# A minibinder against the strands of LptA

A methionine lies at the heart of this site on the lipopolysaccharide export system protein LptA, from the Telluria group. It shares a strand with a valine and a leucine, and positively charged residues flank this hydrophobic stretch at both ends. All structures and binding outcomes here are computed predictions, and none comes from an assay.

Target sequence: MKNILLCLLFALPIAHAERADGYQKTVIKARDSASDMVSKVTTLTGNVEIQRGSLLIRAEHAVLTEDAQGYQRVVMTAQAGEPPVSFRQKRDGAGNQWMEGQALQVTYDDKTEIVDLTNQAQARRTSDGLVTDEVTGERIIYKSREEQYLVTQLPGSTATGDRRGKMVLQPIRKDPLINPLNSTAAVPQQ

Starting minibinder: PNVYVTTDDDGNVEIEWPFDDDDDDDDDDKVYIVDPYDDGDLTRTATLTISADGNLVGIRVEDIQ

The two are predicted to dock like this:
């Protein structure tokens, strides 16, 4: 009797992230810049932004270098009293999903598309504005092309104490407006 | 490496592992499945792959029924 046709199912055919929208140029903005054309070193200061597609990195200080093949490497730092260096990138998949990270030092290599976070490094994923998980460690290597990350030690560290990686899972939130019993309950005191 | 799991008052689950565990004489990567919630209908789980050196080299977070 239950002859329900599958044609009533709606699939979400669009699953690809913004990274699939063609060639993306790296755009770098800063208040001040100073370039040495012999060494190909550029120093950037003040509201530095690096954008490639949905990848956005923000810092107050950056040093840009260029290799013999023209690939760029950017080292970004935050000093005491400044906001940390931060990045975000749109994630593949349905919905409004993002990868976000911060550290006191971030290196971006446009050849490998790796975001290397060191010194108070943390990264988190969000879905529809809610954090799902967050990692913290000495070093986080974010492979932006693959949307993967590693949490590692700093190379050559002689730091003392208990050195740990940390992950926090956020609980799945239930919408209380979908549960009518909560709308009629008194105060849930505990 | 040992993995330490705790839950805070807001229901957040903290997972910690040491980078430098000198007591670990196993060279293989280890996989840990952390499923700290069981509220019946939907859980959020993490699968962590941790190398012998204590590096997190793989992570997957899933919302499952």
């Amino acid at each position: 009797m239950k002859n329900i046709l599958l044609c009533l199912l709606f699939a979400l055919p669009i699953a690809h992230a913004e990274r699939a929208d063609g060639y993306q140029k790296t755009v770098i903005k800063a208040r001040d810049s100073a370039s040495d054309m012999v060494s190909k070193v550029t120093t950037l200061t003040g509201n530095v932004e690096i954008q490639r597609g949905s990848l956005l990195i923000r810092a107050e200080h950056a040093v840009l270098t260029e290799d013999a093949q023209g690939y760029q490497r950017v080292v970004m730092t935050a000093q005491a009293g400044e906001p940390p260096v931060s990045f975000r990138q749109k994630r593949d998949g349905a919905g409004n999903q993002w990868m976000e990270g911060q550290a006191l030092q971030v290196t971006y290599d446009d050849k490998t598309e790796i975001v290397d976070l060191t010194n108070q490094a943390q990264a988190r994923r969000t879905s529809d504005g809610l954090v799902t998980d967050e990692v913290t460690g000495e070093r986080i290597i974010y492979k932006s092309r693959e949307e993967q990350y590693l949490v590692t030690q700093l190379p050559g560290s002689t730091a003392t104490g208990d050195r740990r990686g940390k992950m926090v899972l956020q609980p799945i939130r239930k919408d209380p407006l979908i549960n009518p019993l909560n709308s009629t309950a008194a105060v849930p005191q505990q | 490496p040992n993995v330490y799991v705790t839950t805070d008052d807001d229901g957040n689950v903290e997972i910690e592992w040491p980078f430098d565990d000198d007591d670990d004489d196993d060279d293989d990567d280890k996989v840990y499945i952390v499923d700290p919630y069981d509220d019946g209908d939907l859980t959020r789980t993490a699968t962590l792959t941790i190398s012998a050196d204590g590096n997190l080299v793989g992570i997957r977070v899933e919302d499952i029924q």

The binder has 65 residues, and every residue numbered above 100 belongs to the target. At the start, binder strand 2 pairs its backbone with target Gly165, Met167 (the central methionine) and Leu169. Strand 5 lies along target Tyr149 to Val151, while strands 3 and 4 reach toward Leu169 and Ile172. Each variant is made from the best design so far and compared with it.

## Strands 2, 4 and 5 and their loops

The Leu42Ser + Arg44Gln + Val61Pro + Asp63Ser variant's predicted affinity is far lower than that of the starting design. Originally, binder Leu42, Arg44 and Asp63 surround target Ile172, Arg44 hydrogen-bonds to the Gln170 backbone, and Val61 touches Arg125, Asp133 and Leu169. The variant cannot be placed reliably on the target. The serines may leave Ile172 uncovered, and proline may distort strand 5, but the effects cannot be separated.

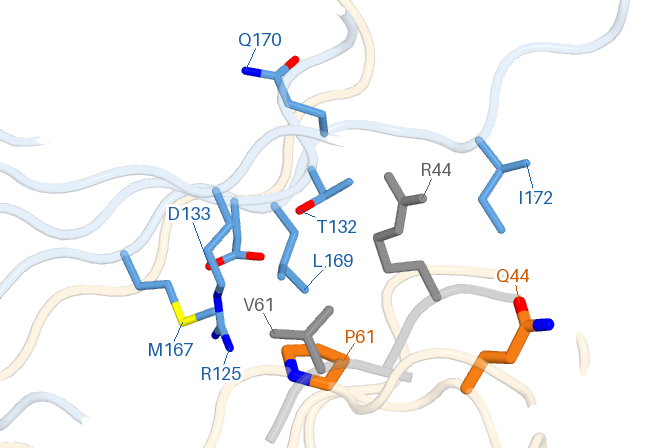
Arg44Gln + Val61Pro, laid onto the earlier design's pose near target Arg125, Leu169 and Ile172, with old side chains gray, new ones orange and target residues blue. In every panel, a dashed line is a polar contact in that particular model; only those that persist from model to model count as bonds in the text.

Following Ile15Glu + Phe19Leu + Tyr37Phe + Leu56Val, the target is predicted to be bound much less well. In the starting design, binder Ile15 rests on target Met167, Phe19 lies between the Val151 and Arg164 segments, Leu56 meets Val151, and Tyr37 only grazes Pro171. No dependable complex emerges for the variant. A carboxylate beside the nonpolar Met167 is a plausible cause, though it is not tested alone.

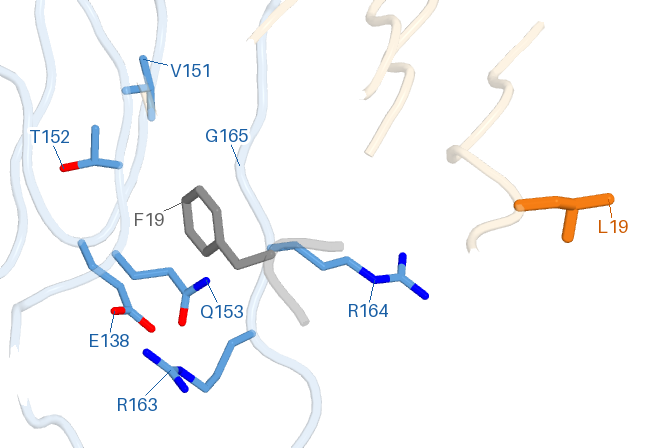
Phe19Leu, laid onto the earlier design's pose among target Val151, Gln153, Arg163 and Arg164.

The Glu14Leu + Leu42Pro + Asn55Pro + Ile59Leu variant is expected to bind far less tightly than the starting design. Binder Glu14 originally forms a salt bridge with target Lys166, while Leu42 touches Ile172, Asn55 touches Thr152, and Ile59 lies against Tyr149 and Met167. The new contacts are uncertain. Leucine cannot keep the salt bridge, and proline, lacking an amide hydrogen, may disrupt strand 4 or the loop before strand 5.

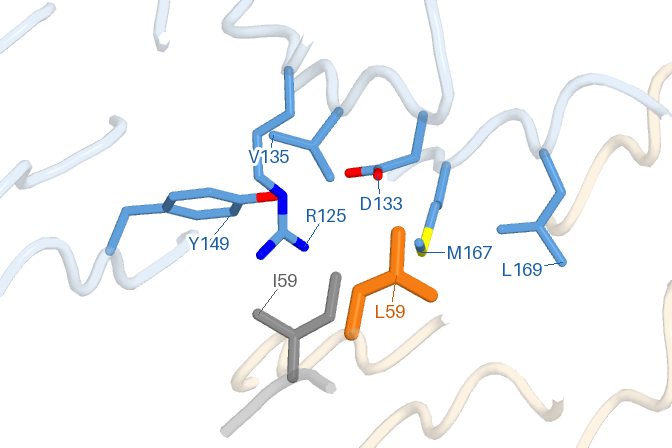
Ile59Leu, laid onto the earlier design's pose beside target Tyr149 and Met167.

For Glu16His + Asp39Pro + Ala46Ile + Leu56Ile, the computed affinity is far lower, so the starting design stays. The mutations remove the acids that pair with target Arg164 and Lys174. They also enlarge binder Ala46, next to Met167 and Leu169, and reshape Leu56, next to Val151. With no trustworthy placement of the variant, lost charge pairing and crowding both remain possible explanations.

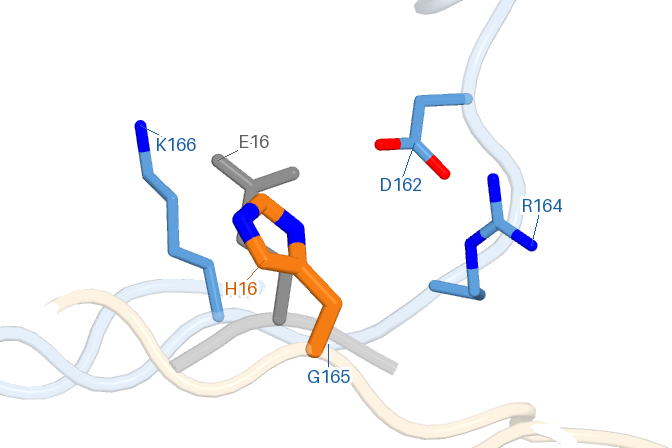
Glu16His with target Asp162, Arg164 and Lys166.

## Strands 3 and 2 along target Gly165 to Leu169

Following Pro36Val, the target is predicted to be bound better than by the starting design. Valine touches target Leu169 just as proline does. Elsewhere, binder Glu14 gains Val168 and Asp38 gains Pro171, while Tyr4 loses Arg164 and Val61 loses Asp133. Valine favors strands and restores an amide hydrogen, so the benefit may come from a more regular strand 3. This variant becomes the best design so far.

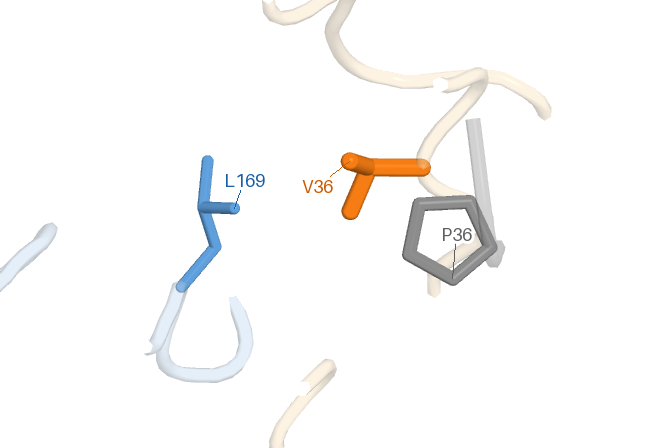
Pro36Val beside target Leu169.

The Glu14Ala + Glu16Arg + Ala46Ile + Leu56Ile variant is expected to bind far less tightly than the best design so far. It has no reliable bound arrangement. The binder gives up the glutamates that pair with target Lys166 and Arg164, and puts a positive charge in that basic patch, which probably causes repulsion. However, the isoleucines at binder positions facing Leu169 and Val151 also appear in the Glu16His variant and may share the blame.

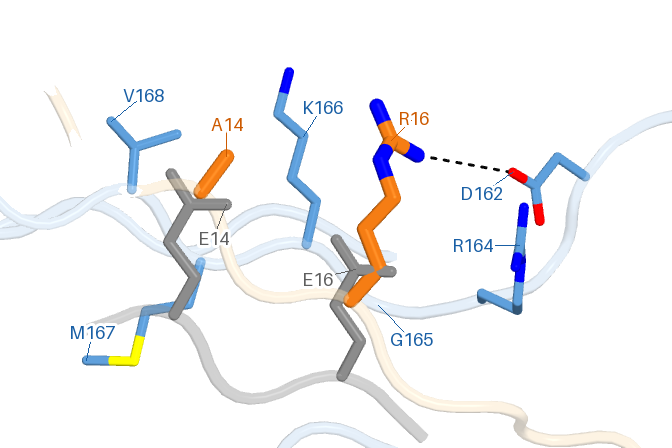
Glu16Arg + Glu14Ala with target Arg164, Lys166 and Val168.

The Trp17Phe variant's modelled affinity is far lower, and it is set aside. Both side chains allow a backbone hydrogen bond to target Gly165, but the smaller ring loses Val151 and meets Met167 instead. Nearby, binder Phe19 loses its backbone hydrogen bonds to Gln153 and Arg163. In this background the mutation seems to loosen the adjoining loop, and new contacts at Pro171 and Arg173 do not compensate.

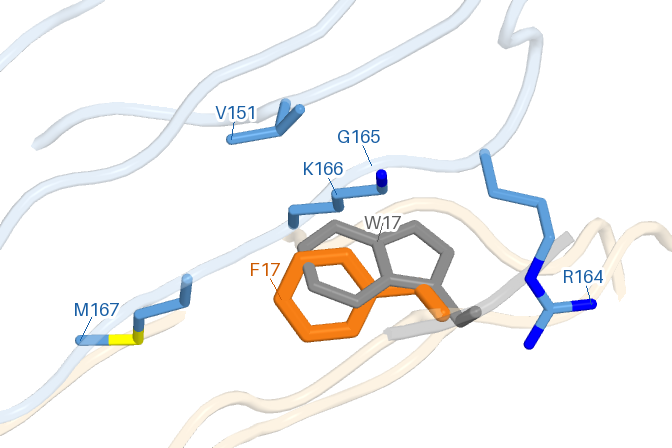
Trp17Phe with target Val151, Gly165 and Met167.

## The flanks at target Gln153 and Arg173

Following Asn12Thr + Phe19Leu + Thr43Val + Asn55Lys, the target is predicted to be bound better. Binder Thr12 hydrogen-bonds to target Gln170, which asparagine merely touches. Val43 settles against Pro171 and Arg173, whereas threonine hardly reaches Ile172. Leu19 keeps the backbone bond to Arg163 but lets go of Thr152 and Gln153, where Lys55 lies without asparagine's hydrogen bond.

The added packing at position 43 may help, though no mutation can be credited alone. All four are carried forward, and they show that Leu19, also present in an earlier losing variant, can be tolerated.

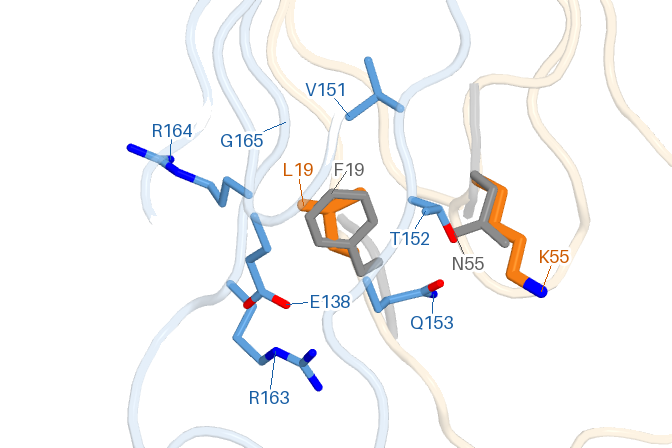
Phe19Leu + Asn55Lys with target Thr152, Gln153, Arg163 and Arg164.

The Trp17Phe + Asp38Ala + Leu56Glu + Arg60Lys variant is expected to bind more tightly, and becomes the best design so far. Here binder Phe17 keeps its contact with target Val151, and Leu19 reaches Val151 too. Ala38 gives up a salt bridge to Arg173 but retains the backbone hydrogen bond. Position 56 shifts from Val151 to Thr152, and Lys60 bonds to the Glu146 backbone, where arginine has no lasting contact. The backbones of binder Asn2 and Glu16 also gain bonds to Arg164.

Trp17Phe is thus costly in one setting and acceptable in another. Having leucine at position 19 may let the ring sit differently, or the accompanying mutations may outweigh its cost.

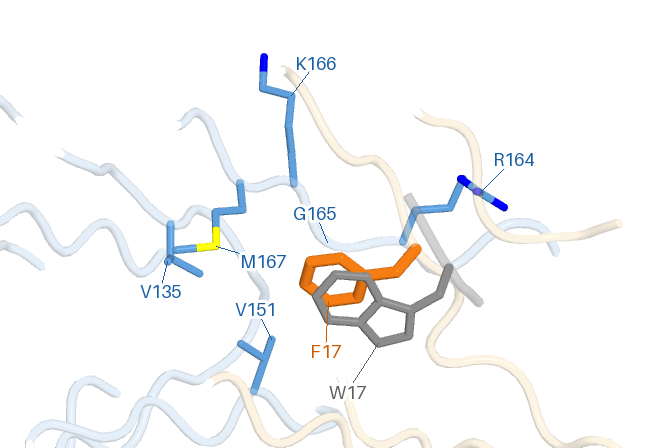
Trp17Phe with target Val135, Val151, Gly165 and Met167.

For Asp35Phe + Lys55Pro + Glu56Leu + Gln65Leu, the predicted affinity is far lower. Binder position 55 loses its backbone pairing with target Gln153 and bonds to Thr152 instead, while Leu56 moves to Leu150. Leu65 loses the backbone bond to Lys174, and Phe35, like the aspartate it replaces, finds no steady partner. Contacts with Arg164 fall away even as packing around Met167 grows, suggesting that extra nonpolar contact does not repay the lost hydrogen bonds.

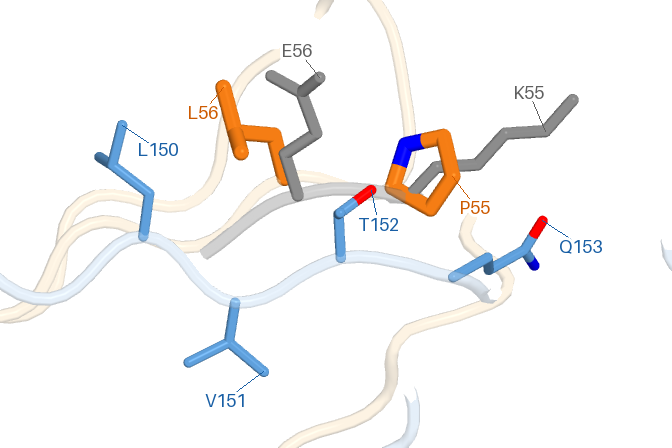
Lys55Pro + Glu56Leu along target Leu150 to Gln153.

Following Lys55Asn, the target is predicted to be bound about as well as by the best design so far. Asparagine still touches target Gln153, although the backbone pairing is lost, and binder Glu56 picks up Leu150. Neither the positive charge nor that pairing appears essential by itself. Lys55 stays.

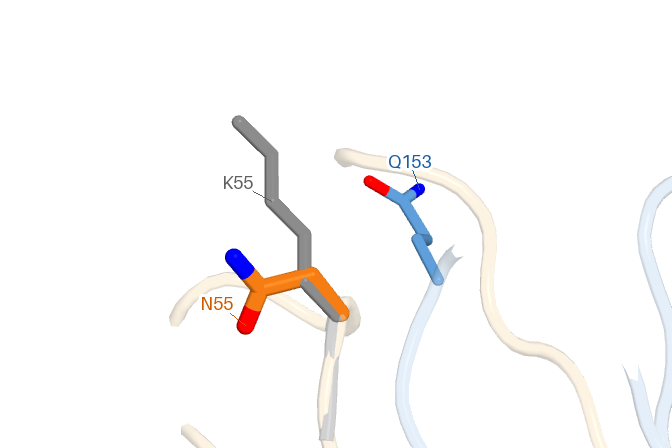
Lys55Asn beside target Gln153.

## Around target Arg164 and Tyr149

The Glu16Tyr variant is expected to bind far less tightly. Tyrosine lies against target Arg164 and Lys166, but glutamate's salt bridge and backbone bond to Arg164 disappear. Binder Asn2 and Tyr4 also release Arg164, and Leu19 loses its backbone bond to Arg163, while packing on Met167 again increases. This single mutation suggests that Glu16 organizes this end of the interface, which fits the poor showing of the variants carrying histidine or arginine here.

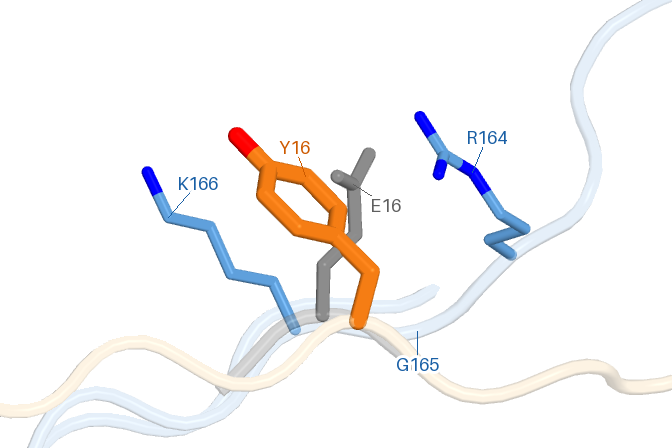
Glu16Tyr with target Arg164, Gly165 and Lys166.

The Ile59Leu variant's computed affinity is about the same, so Ile59 remains. Leucine preserves the backbone bond to target Tyr149 and the packing against Tyr149 and Met167, and adds Val135. Either aliphatic shape seems to fit, making this mutation an unlikely cause of the earlier loss when it accompanied Glu14Leu and two prolines.

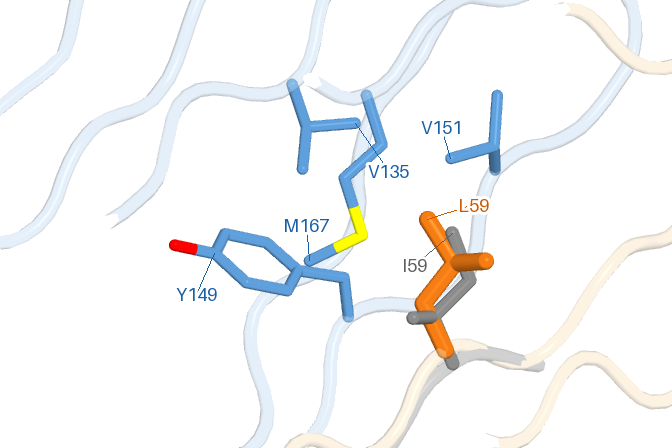
Ile59Leu among target Val135, Tyr149 and Met167.

Following Asp20Thr, binding is predicted to be essentially unchanged. Binder Asp20 sits close to the like charge of target Asp162, while touching Arg163 and bonding to its backbone. Threonine removes the charge and bonds to the backbones of Gly161 and Arg163, but loses the packing. The repulsion may be weak, or the changes may cancel. Asp20 is kept.

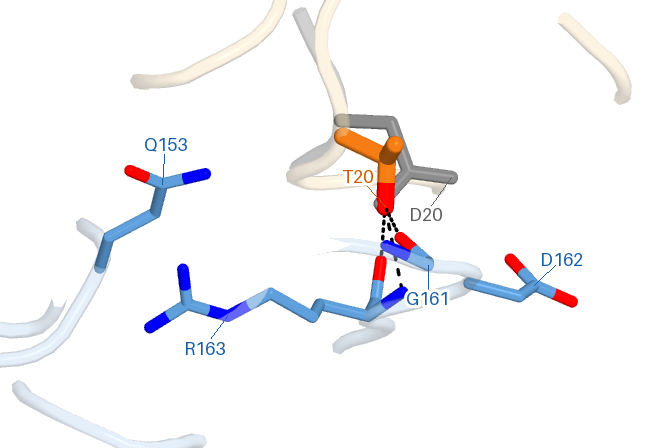
Asp20Thr with target Gly161, Asp162 and Arg163.

## The rim at target Glu146, Lys174 and Thr152

The Lys60His variant is expected to bind about as well as the best design so far. Histidine only brushes target Glu146 and Glu147, losing lysine's hydrogen bond to the Glu146 backbone. That bond therefore seems to contribute little. The design retains Lys60.

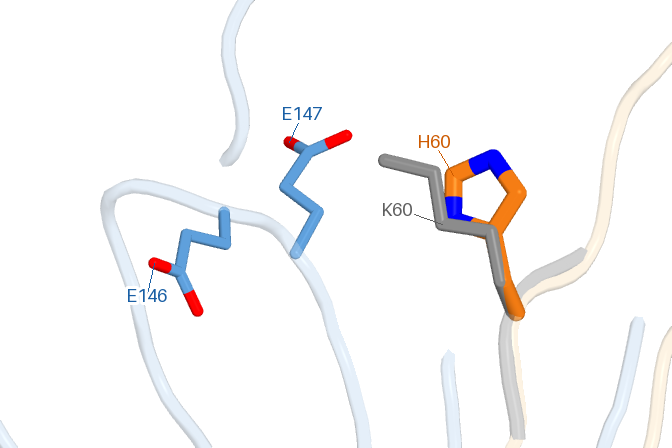
Lys60His near target Glu146 and Glu147.

For Asp8Ser + Ile15Phe + Val43Glu + Gln65Arg, the modelled affinity is lower, and the variant is dropped. Binder Phe15 keeps the backbone bond to target Met167 and adds packing against Met167 and Leu169. Glu43 leaves Pro171 and bonds to the backbones of Ile172 and Arg173. Arg65 and Asp63 lose touch with Lys174, and position 8 has no stable contact either way. With gains and losses mixed, the contacts do not single out a cause.

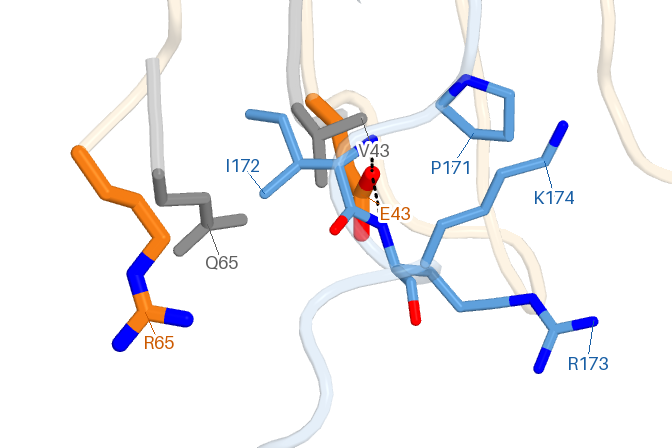
Val43Glu + Gln65Arg along target Pro171 to Lys174.

Following Glu56Gln, the target is predicted to be bound equally well, or nearly so. Glutamine rests on target Thr152 as glutamate does, so the negative charge appears unnecessary at this position. Glu56 stays.

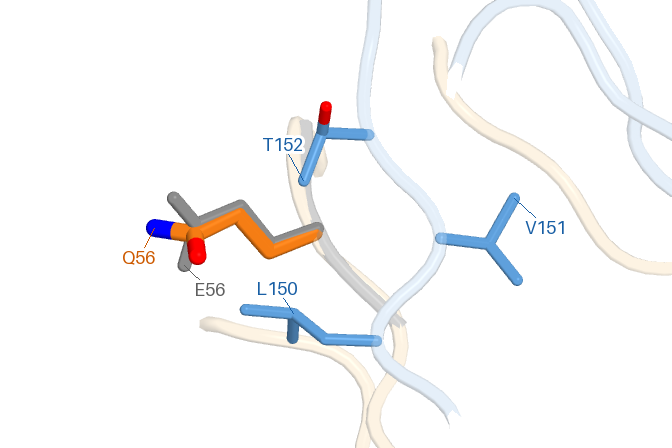
Glu56Gln with target Leu150, Val151 and Thr152.

## The whole interface

The best design overall carries Asn12Thr + Trp17Phe + Phe19Leu + Pro36Val + Asp38Ala + Thr43Val + Asn55Lys + Leu56Glu + Arg60Lys. It is predicted to bind far better than the starting design, and its interface is modelled with confidence.

Final sequence: PNVYVTTDDDGTVEIEFPLDDDDDDDDDDKVYIVDVYADGDLVRTATLTISADGKEVGIKVEDIQ

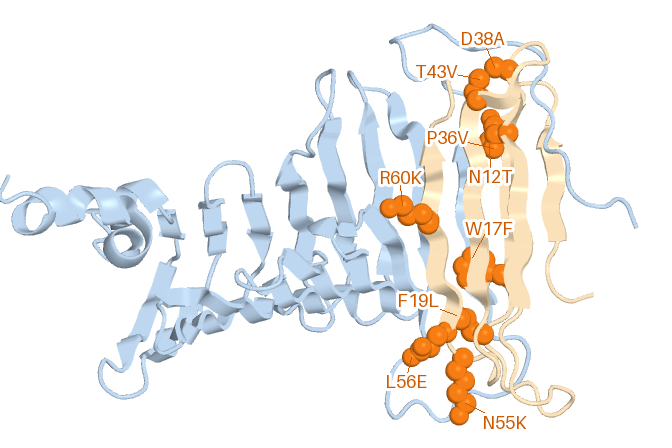
The final complex, with the target pale blue, the binder pale orange and side chains that differ from the start as orange spheres.

The predictions favor a binder that pairs its backbone with two target strands. Binder Val13, Ile15 and Phe17 run along target Leu169, Met167 and Gly165, while Val57 and Ile59 pair with Val151 and Tyr149. Nonpolar side chains cover this region: Phe17 and Leu19 at Val151, isoleucine or leucine at position 59, Val61 at Met167 and Leu169, and Val36 and Val43 toward Pro171. Of the gains, only valine in place of proline at position 36 is isolated.

They also favor acids facing the target's basic residues. Glu16 against Arg164 has the clearest support, and the final model also pairs Glu14 with Lys166, and Asp39 and Asp41 with Arg173. Binder positions 20, 55, 56 and 60 each accept another polar side chain with little predicted effect.

The predictions argue against replacing Glu16, or shrinking the ring at position 17 without regard to its neighbors. New prolines, isoleucine at positions 46 and 56, and glutamate or phenylalanine at position 15 occur only in losing combinations, so they call for caution, though none is tested alone. More packing on target Met167 is not favored when it comes with a loss of contact at Arg164.